# Antibody substitutions against UPF0231 protein AMR76_15490

A tryptophan on a strand was the most distinctive residue of this site on UPF0231 protein AMR76_15490, a surface built from strands, helices and loops. All structures and binding effects described here were predicted by a model, and none is an experimental finding.

Target sequence: MEFEFTKNTLLGEYYVTCSMEHQIVARWLQEEIAQDRTKIEHVLALLEKAHQCPAQEWSYPGREISLMICGDEVTVQDNALNYGHDIELESEFELYDSESVAQCGLEDFESLLMQWQDFLAGY

Starting antibody Fv: VH: QVELVQSGAEVKKPGESLKISCKGSGYTFSKSYIGWVRQAPGKGLEWMGIIILVHSEIRYSPSFQGQVTISADKSISTAYLQWSSLKASDTAMYYCARVNFIFTRAIILYWGQGTLVTVSS VL: DIALTQPASVSGSPGQSITISCTGTSSNIGGHNSVSWYQQHPGKAPKLMIYEVFNLYSGVSNRFSGSKSGNTASLTISGLQAEDEADYYCSSYDSSLKLLVFGGGTKLTVL

Modelled complex:
């Protein structure tokens, strides 16, 4: 999982790009977290709680994209995909792609947040 | 930022119709879940129902089934709660709420400011 | 309809800890972790404090914490402060109704 961070200082905008398999993680970081250091710290603290209590499911609700953390895995998912479990539908299986859901290791996700935090602080 | 802005307070008489609104901004309205919550004066919160905009599905709490109509207009990012014939017992504060489902867990992240409806002779 | 059971009121002194209970059934509390806690000050909309039983919502003081045992969820407020005086509601997803349900609410008084 590799990410590239870019800052456009004239527009004051930050951009995150990544491999195709983790496009929604880049969207989450750019759109849900952006430059808000308090949110970064909150998610990092949540990852630590999940590490200490791996049998529990932990979540971070976003405006459009949310996290679930269980064991050593972080799932990043578009909020629209969660509706299927609460509704009787003909299709019990949802279609997934890299624009709607991705999974990565807890340590890799923590590293991503620390790198983003360093990027914001250094510039 | 995510915002839910409801229509203004209403004073009505029994038997009159009413439609109140909840306009969402700062997010993709058509992918969301909009619920309605009633709070009678001095009472607790009551779940009325939800509109699931992705599927255009509506679910009512049993005590509100047939008592109100929940609807939406996606083109203007607005949800509605409607009565065909108001009763004095409909006097309450009504909140719209954006509900997020995280894997099967329903969470209300964002609340409208409320619409006070007063129904009296 | 199904409602979650909360005490009508609780009270405490500044600096103390208090706990508010929320009791339901296996279809809403016992069978899954979907309990949320909302704070409501007079004249204001409710505000999310705790979600999924344990999770502190962003910007909420860590004096607030949540737990669950069987069909009973609990909200604990440590280091009680005057601004904590409010109404508190639990909610959960009910799998048999396929809808949210609320508790009756608890008035917290800070003496």
């Amino acid at each position: 999982m590799e990410f590239e961070f870019t800052k456009n200082t004239l527009l004051g905008e930050y951009y995150v790009t990544c491999s195709m398999e983790h496009q929604i993680v880049a969207r989450w970081l750019q759109e849900e977290i952006a430059q808000d250091r308090t949110k970064i710290e909150h998610v990092l603290a949540l990852l630590e709680k999940a590490h200490q209590c791996p049998a529990q499911e932990w979540s971070y609700p976003g405006r459009e994209i949310s996290l679930m953390i269980c064991g050593d895995e972080v799932t990043v998912q578009d909020n629209a995909l969660n509706y299927g479990h609460d509704i009787e539908l003909e299709s019990e299986f949802e279609l997934y792609d890299s624009e709607s859901v991705a999974q990565c290791g807890l340590e890799d996700f923590e590293s991503l947040l620390m790198q983003w935090q360093d990027f914001l602080a250094g510039y | 930022q995510v915002e839910l802005v409801q229509s203004g307070a209403e004073v009505k008489k029994p038997g009159e119709s009413l439609k109140i609104s909840c306009k969402g901004s700062g997010y993709t309205f058509s992918k969301s879940y909009i619920g309605w919550v009633r709070q009678a004066p001095g009472k607790g919160l009551e779940w009325m129902g939800i509109i699931i905009l992705v599927h255009s599905e509506i679910r009512y709490s049993p005590s509100f089934q047939g008592q109100v109509t929940i609807s939406a207009d996606k083109s203007i990012s607005t949800a509605y709660l409607q009565w065909s014939s108001l009763k004095a017992s409909d006097t309450a504060m009504y909140y719209c709420a954006r509900v997020n489902f995280i894997f099967t867990r329903a969470i209300i992240l964002y609340w409208g400011q409320g619409t006070l409806v007063t129904v009296s002779s | 309809d199904i409602a979650l059971t909360q005490p009508a009121s609780v009270s405490g002194s500044p600096g103390q800890s208090i706990t508010i209970s929320c009791t339901g059934t296996s279809s809403n509390i016992g069978g899954h972790n979907s309990v949320s806690w909302y704070q409501q000050h007079p004249g204001k909309a409710p505000k999310l404090m705790i979600y999924e039983v344990f999770n502190l919502y962003s910007g909420v003081s860590n004096r607030f914490s949540g737990s669950k045992s069987g069909n009973t969820a609990s909200l604990t407020i440590s280091g009680l402060q005057a601004e904590d005086e409010a109404d508190y509601y639990c909610s959960s997803y009910d799998s048999s109704l396929k809808l949210l349900v609320f508790g009756g609410g608890t008035k917290l008084t800070v003496l």

HC and LC denote the antibody's heavy and light chains, each numbered sequentially. Every step was made on, and compared with, the baseline: the best design up to that point.

## Step 1: LC asparagine 55 to arginine

With LC asparagine 55 changed to arginine, the binder was predicted to bind more loosely. This CDR-L2 substitution replaced a small neutral amide with a long cation. Neither design could be placed reliably on the target, so no contact explained the loss.

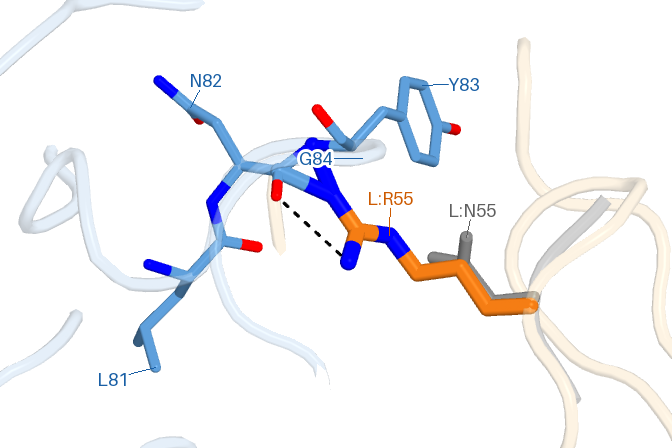
LC asparagine 55 (gray) to arginine (orange), with the old binder laid onto the new pose and target Leu81, Asn82, Tyr83 and Gly84 in blue. Each close-up shows one of several predicted models, with close polar atoms joined by dashes; the text follows the consensus of the predictions, so the two can differ.

## Step 2: HC isoleucine 52 to phenylalanine

The HC isoleucine 52 to phenylalanine variant paralleled the baseline in predicted binding. The pose stayed uncertain with an aromatic ring at this CDR-H2 position, and isoleucine was retained.

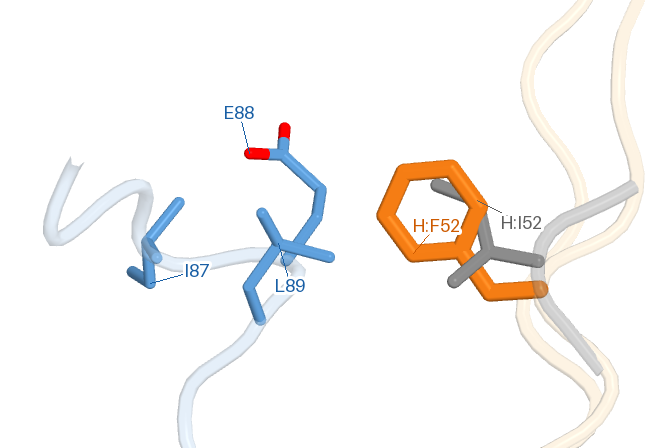
HC isoleucine 52 to phenylalanine, with target Ile87, Glu88 and Leu89.

## Step 3: LC asparagine 55 to lysine

Next came LC asparagine 55 to lysine. Relative to the baseline, computed affinity was lowered. There was again no trustworthy pose, but both long cations had now fared worse than asparagine, suggesting that length or positive charge was unwelcome here.

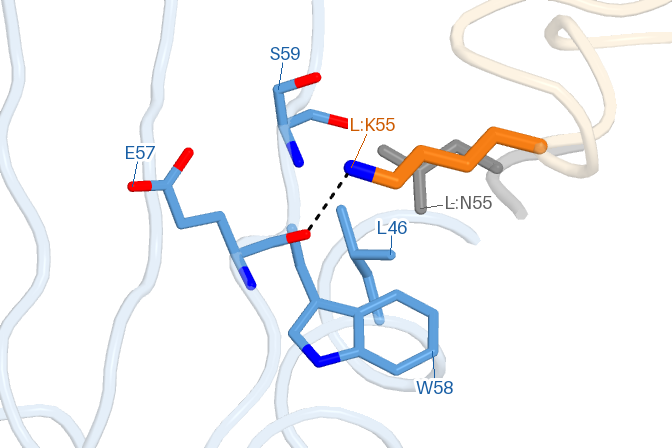
LC asparagine 55 to lysine, with target Leu46, Glu57, Trp58 and Ser59.

## Step 4: HC asparagine 100 to methionine

On changing HC asparagine 100 to methionine, affinity was expected to increase greatly. A well-defined pose appeared, with this CDR-H3 methionine resting against Asn79 in a target helix. Its flexible, nonpolar side chain may have filled space that the shorter, polar asparagine could not. This variant became the baseline.

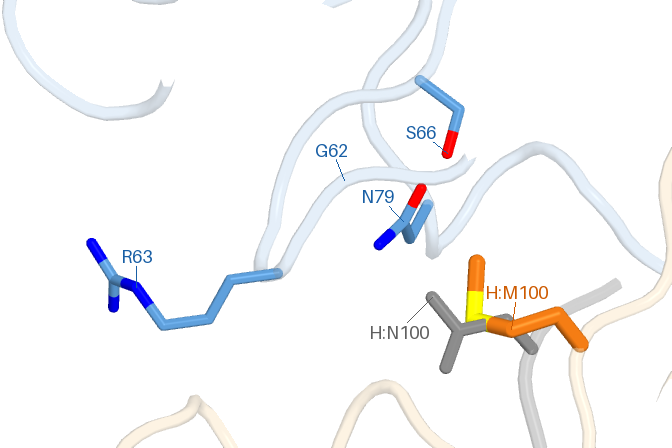
HC asparagine 100 to methionine, with target Gly62, Arg63, Ser66 and Asn79.

## Step 5: HC tyrosine 27 to isoleucine

Modeling suggested that, upon changing HC tyrosine 27 to isoleucine, the binder lost affinity. The CDR-H1 tyrosine had lain against target Arg63, whereas isoleucine only grazed that loop residue and its neighbor Glu64. A broad ring probably supported the arginine better than a short, branched chain. Tyrosine stayed.

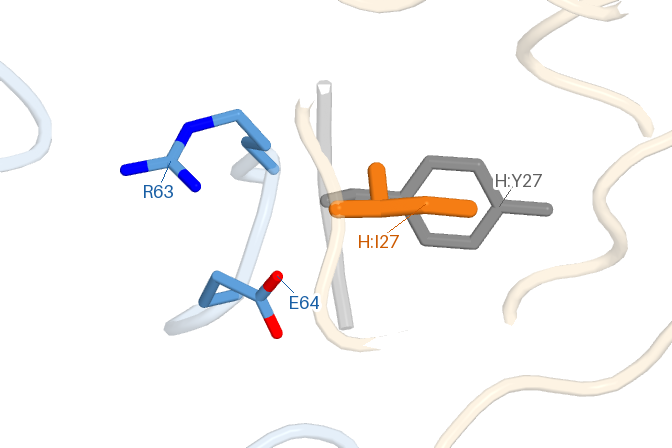
HC tyrosine 27 to isoleucine, with target Arg63 and Glu64.

## Step 6: HC isoleucine 52 to valine

With HC isoleucine 52 changed to valine, the binder was predicted to bind much like the baseline. Both side chains contacted target Ile87, so the extra carbon seemed dispensable. Elsewhere, HC Lys31 lost its salt bridge to target Asp78 without evident cost. The baseline was unchanged.

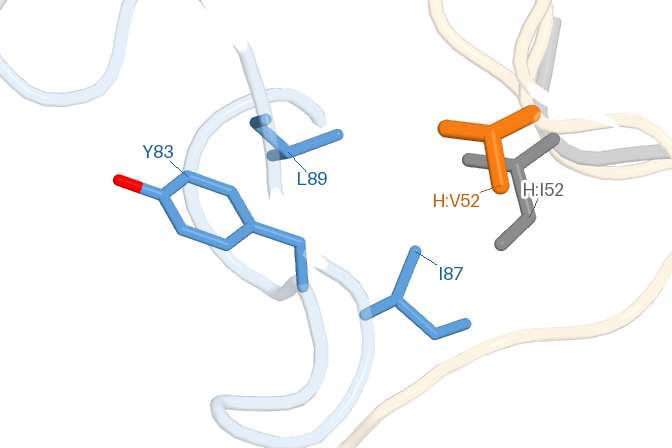
HC isoleucine 52 to valine, with target Tyr83, Ile87 and Leu89.

## Step 7: HC lysine 31 to arginine

The HC lysine 31 to arginine variant underperformed the baseline in predicted binding. This CDR-H1 residue still met target Ala80 but lost its salt bridge to Asp78. New packing of HC His55 against target Glu90 and HC Phe103 against target Ile69 did not compensate. Since the same bridge had vanished harmlessly in step 6, the bulkier arginine itself may have fitted poorly. Lysine stayed.

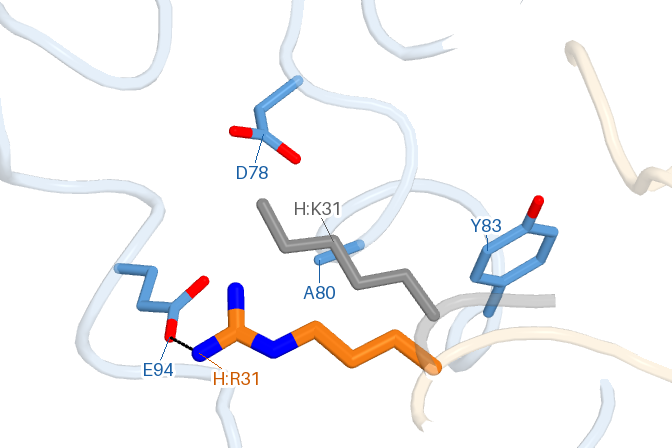
HC lysine 31 to arginine, with target Asp78, Ala80, Tyr83 and Glu94.

## Step 8: LC tyrosine 51 to phenylalanine

The next substitution was LC tyrosine 51 to phenylalanine. Relative to the baseline, predicted affinity was raised. This framework tyrosine had hydrogen-bonded to the backbone of target Ser59 and leaned on Pro61. Phenylalanine packed against both, while LC Asn55 gained a hydrogen bond to the Ser59 backbone.

Removing the hydroxyl plausibly let the ring settle while another group satisfied the target strand. The substitution was carried forward, although the bridge from HC Lys31 to target Asp78 was lost.

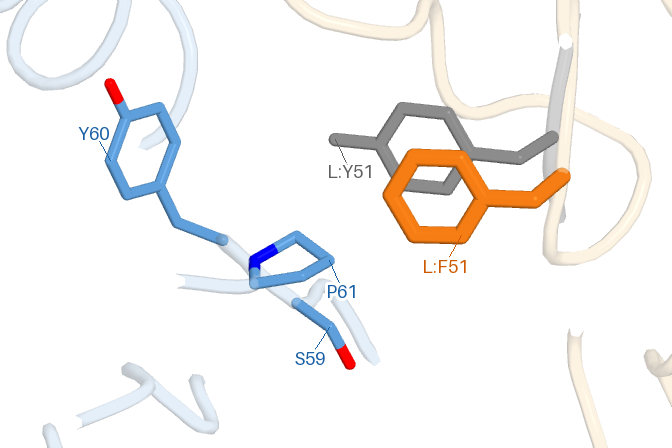
LC tyrosine 51 to phenylalanine, with target Ser59, Tyr60 and Pro61.

## Step 9: HC arginine 59 to histidine

On changing HC arginine 59 to histidine, affinity was expected to decrease. The CDR-H2 arginine had formed a salt bridge with target Asp86, while histidine merely brushed target Glu88. Shorter and mostly uncharged, it was probably a poorer partner for this acidic loop. Arginine was retained.

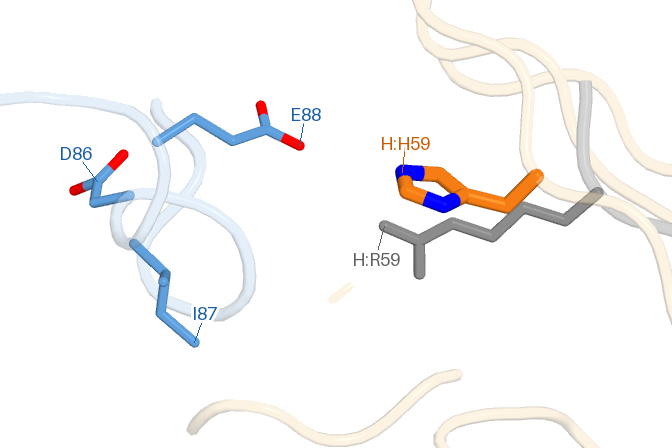
HC arginine 59 to histidine, with target Asp86, Ile87 and Glu88.

## Step 10: LC serine 58 to asparagine

Modeling suggested that, upon changing LC serine 58 to asparagine, the binder retained its affinity. The larger CDR-L2 side chain turned glancing contacts with target His42 and Tyr60 into closer packing. That apparently added little, and serine stayed.

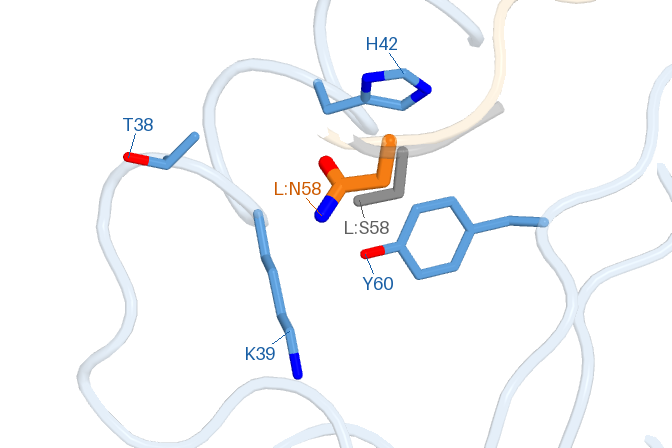
LC serine 58 to asparagine, with target Thr38, Lys39, His42 and Tyr60.

## Step 11: HC isoleucine 102 to aspartate

With HC isoleucine 102 changed to aspartate, the binder was predicted to bind far more loosely. The CDR-H3 isoleucine had covered target Ser59 and Pro61, the same pair met by LC Phe51. With aspartate, the complex no longer had a reliable pose. Stripping water from a carboxylate to press it against this uncharged patch was probably too costly. The variant was set aside.

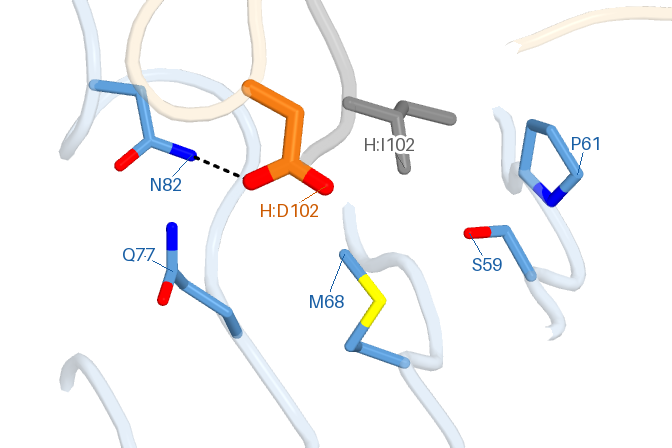
HC isoleucine 102 to aspartate, with target Ser59, Pro61, Met68, Gln77 and Asn82.

## Step 12: HC arginine 105 to lysine

The HC arginine 105 to lysine variant matched the baseline in computed binding. Either CDR-H3 cation formed a salt bridge with target Glu57, suggesting that charge mattered more than shape. HC Phe103 also gained contact with target Ile69, to no clear benefit. Arginine stayed.

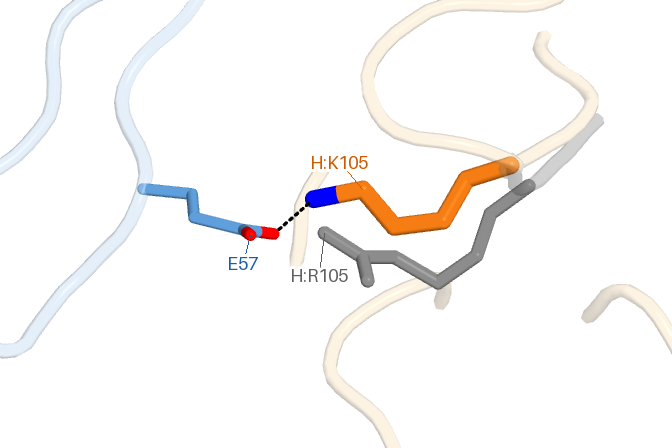
HC arginine 105 to lysine, with target Glu57.

## Step 13: HC tyrosine 33 to asparagine

Next came HC tyrosine 33 to asparagine. Relative to the baseline, modeled affinity was raised. The CDR-H1 ring had rested on target Tyr83, while asparagine instead hydrogen-bonded to the backbone of target Asn82. HC Lys31 also gained salt bridges with target Glu64 and Asp78, though it came near the like charge of target Arg27.

The smaller residue may have let CDR-H1 sit more favorably, but the hydrogen bond's contribution could not be separated from that of the bridges. This variant became the baseline.

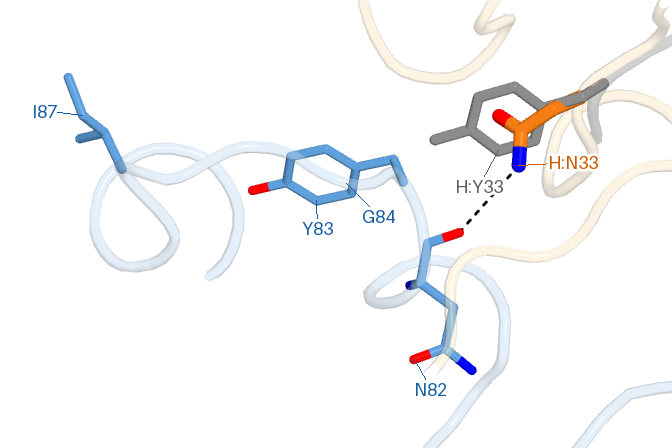
HC tyrosine 33 to asparagine, with target Asn82, Tyr83, Gly84 and Ile87.

## Step 14: HC isoleucine 102 to leucine

On changing HC isoleucine 102 to leucine, affinity was expected to stay put. Leucine preserved the packing against target Ser59 and Pro61. Elsewhere, HC Phe101 met target Asn82, HC Phe103 met target Ile69, and LC Ser58 hydrogen-bonded to target His42, without net benefit. Set beside the aspartate result, this suggested that nonpolar bulk mattered more than branching. Isoleucine was retained.

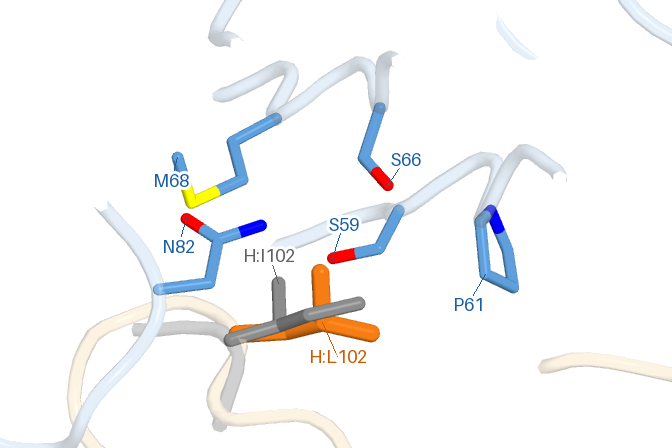
HC isoleucine 102 to leucine, with target Ser59, Pro61, Ser66, Met68 and Asn82.

## Step 15: LC leucine 56 to proline

Modeling suggested that, upon changing LC leucine 56 to proline, the binder kept its affinity. Both CDR-L2 residues only skimmed target His42, and proline also grazed target Lys49. The position seemed peripheral enough to tolerate a rigid ring. Leucine stayed.

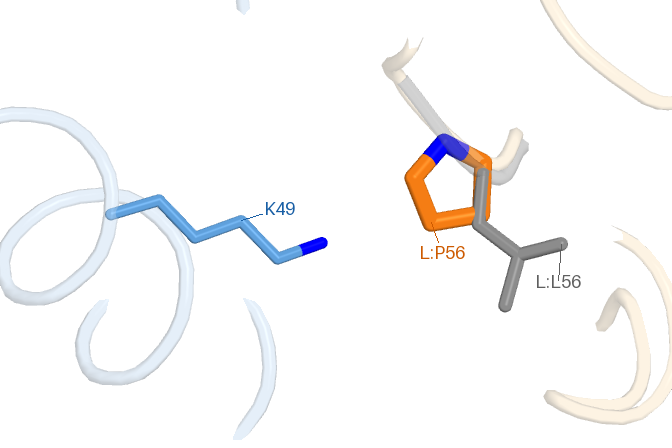
LC leucine 56 to proline, with target Lys49.

## Step 16: HC glutamate 57 to asparagine

With HC glutamate 57 changed to asparagine, the binder was predicted to bind about as tightly as the baseline. This CDR-H2 position traded faint contact with target His85 for packing against target Ile87, which HC Ile52 also reached. HC Phe101 gained a backbone-to-backbone hydrogen bond with target Asn82, and HC Ile102 met target Met68. These added contacts did not explain the flat result, and glutamate stayed.

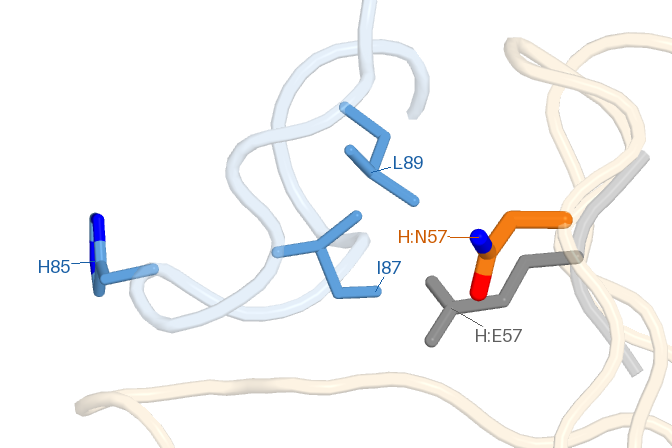
HC glutamate 57 to asparagine, with target His85, Ile87 and Leu89.

## Step 17: LC serine 58 to aspartate

The LC serine 58 to aspartate variant paralleled the baseline in predicted binding. Serine had scarcely reached target His42. Aspartate packed against it and target Tyr60, hydrogen-bonding to the latter, while HC Thr104 gained contact with target His85. As with asparagine, the new interactions may only have replaced those with water. Serine was retained.

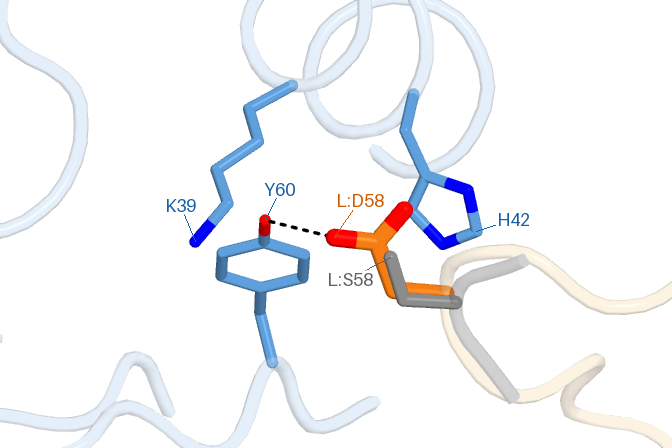
LC serine 58 to aspartate, with target Lys39, His42 and Tyr60.

## The design with HC Asn33, HC Met100 and LC Phe51

The best design came from step 13 and ranked far above the start in predicted binding, with a confidently modeled interface. It combined HC asparagine 100 to methionine, LC tyrosine 51 to phenylalanine and HC tyrosine 33 to asparagine.

Final sequence: VH: QVELVQSGAEVKKPGESLKISCKGSGYTFSKSNIGWVRQAPGKGLEWMGIIILVHSEIRYSPSFQGQVTISADKSISTAYLQWSSLKASDTAMYYCARVMFIFTRAIILYWGQGTLVTVSS VL: DIALTQPASVSGSPGQSITISCTGTSSNIGGHNSVSWYQQHPGKAPKLMIFEVFNLYSGVSNRFSGSKSGNTASLTISGLQAEDEADYYCSSYDSSLKLLVFGGGTKLTVL

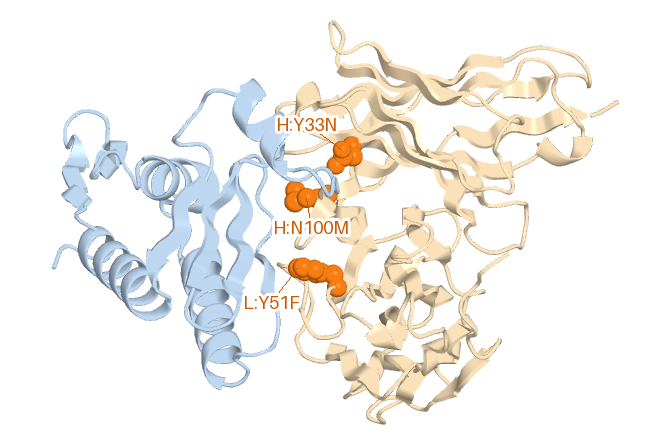
The whole final complex, with the target pale blue, the binder pale orange and side chains that differ from the start as orange spheres.

## What the predictions favored against this target

The predictions favored nonpolar side chains in CDR-H3. Methionine at HC 100 gave the largest gain and finally lay against target Asn79 and Asn82. Target Ser59 and Pro61 were best covered by isoleucine or leucine at HC 102 together with phenylalanine at LC 51. Other aromatics, never varied, extended the interface: HC Phe101 on target Tyr83 and Gly84, HC Phe103 on target Glu57, Met68 and Cys70, and LC Phe54 on target Gln56 and Trp58.

Around this center, the models favored small amides that bonded to the target backbone, LC Asn55 at Ser59 and HC Asn33 at Asn82, and the ring of HC Tyr27 against target Arg63. Acidic residues suited long cations: lysine at HC 31 for target Glu64 and Asp78, and arginine or lysine at HC 105 for target Glu57. Arginine was also preferred at HC 59, although LC Lys98 was the partner of target Asp86 in the final model.

The predictions argued most strongly against aspartate at HC 102, and also against long cations at LC 55 (tried only in the starting design), isoleucine at HC 27, arginine at HC 31 and histidine at HC 59. Substitutions at HC 52, HC 57, LC 56 and LC 58 left predicted affinity about the same, even when they added contacts.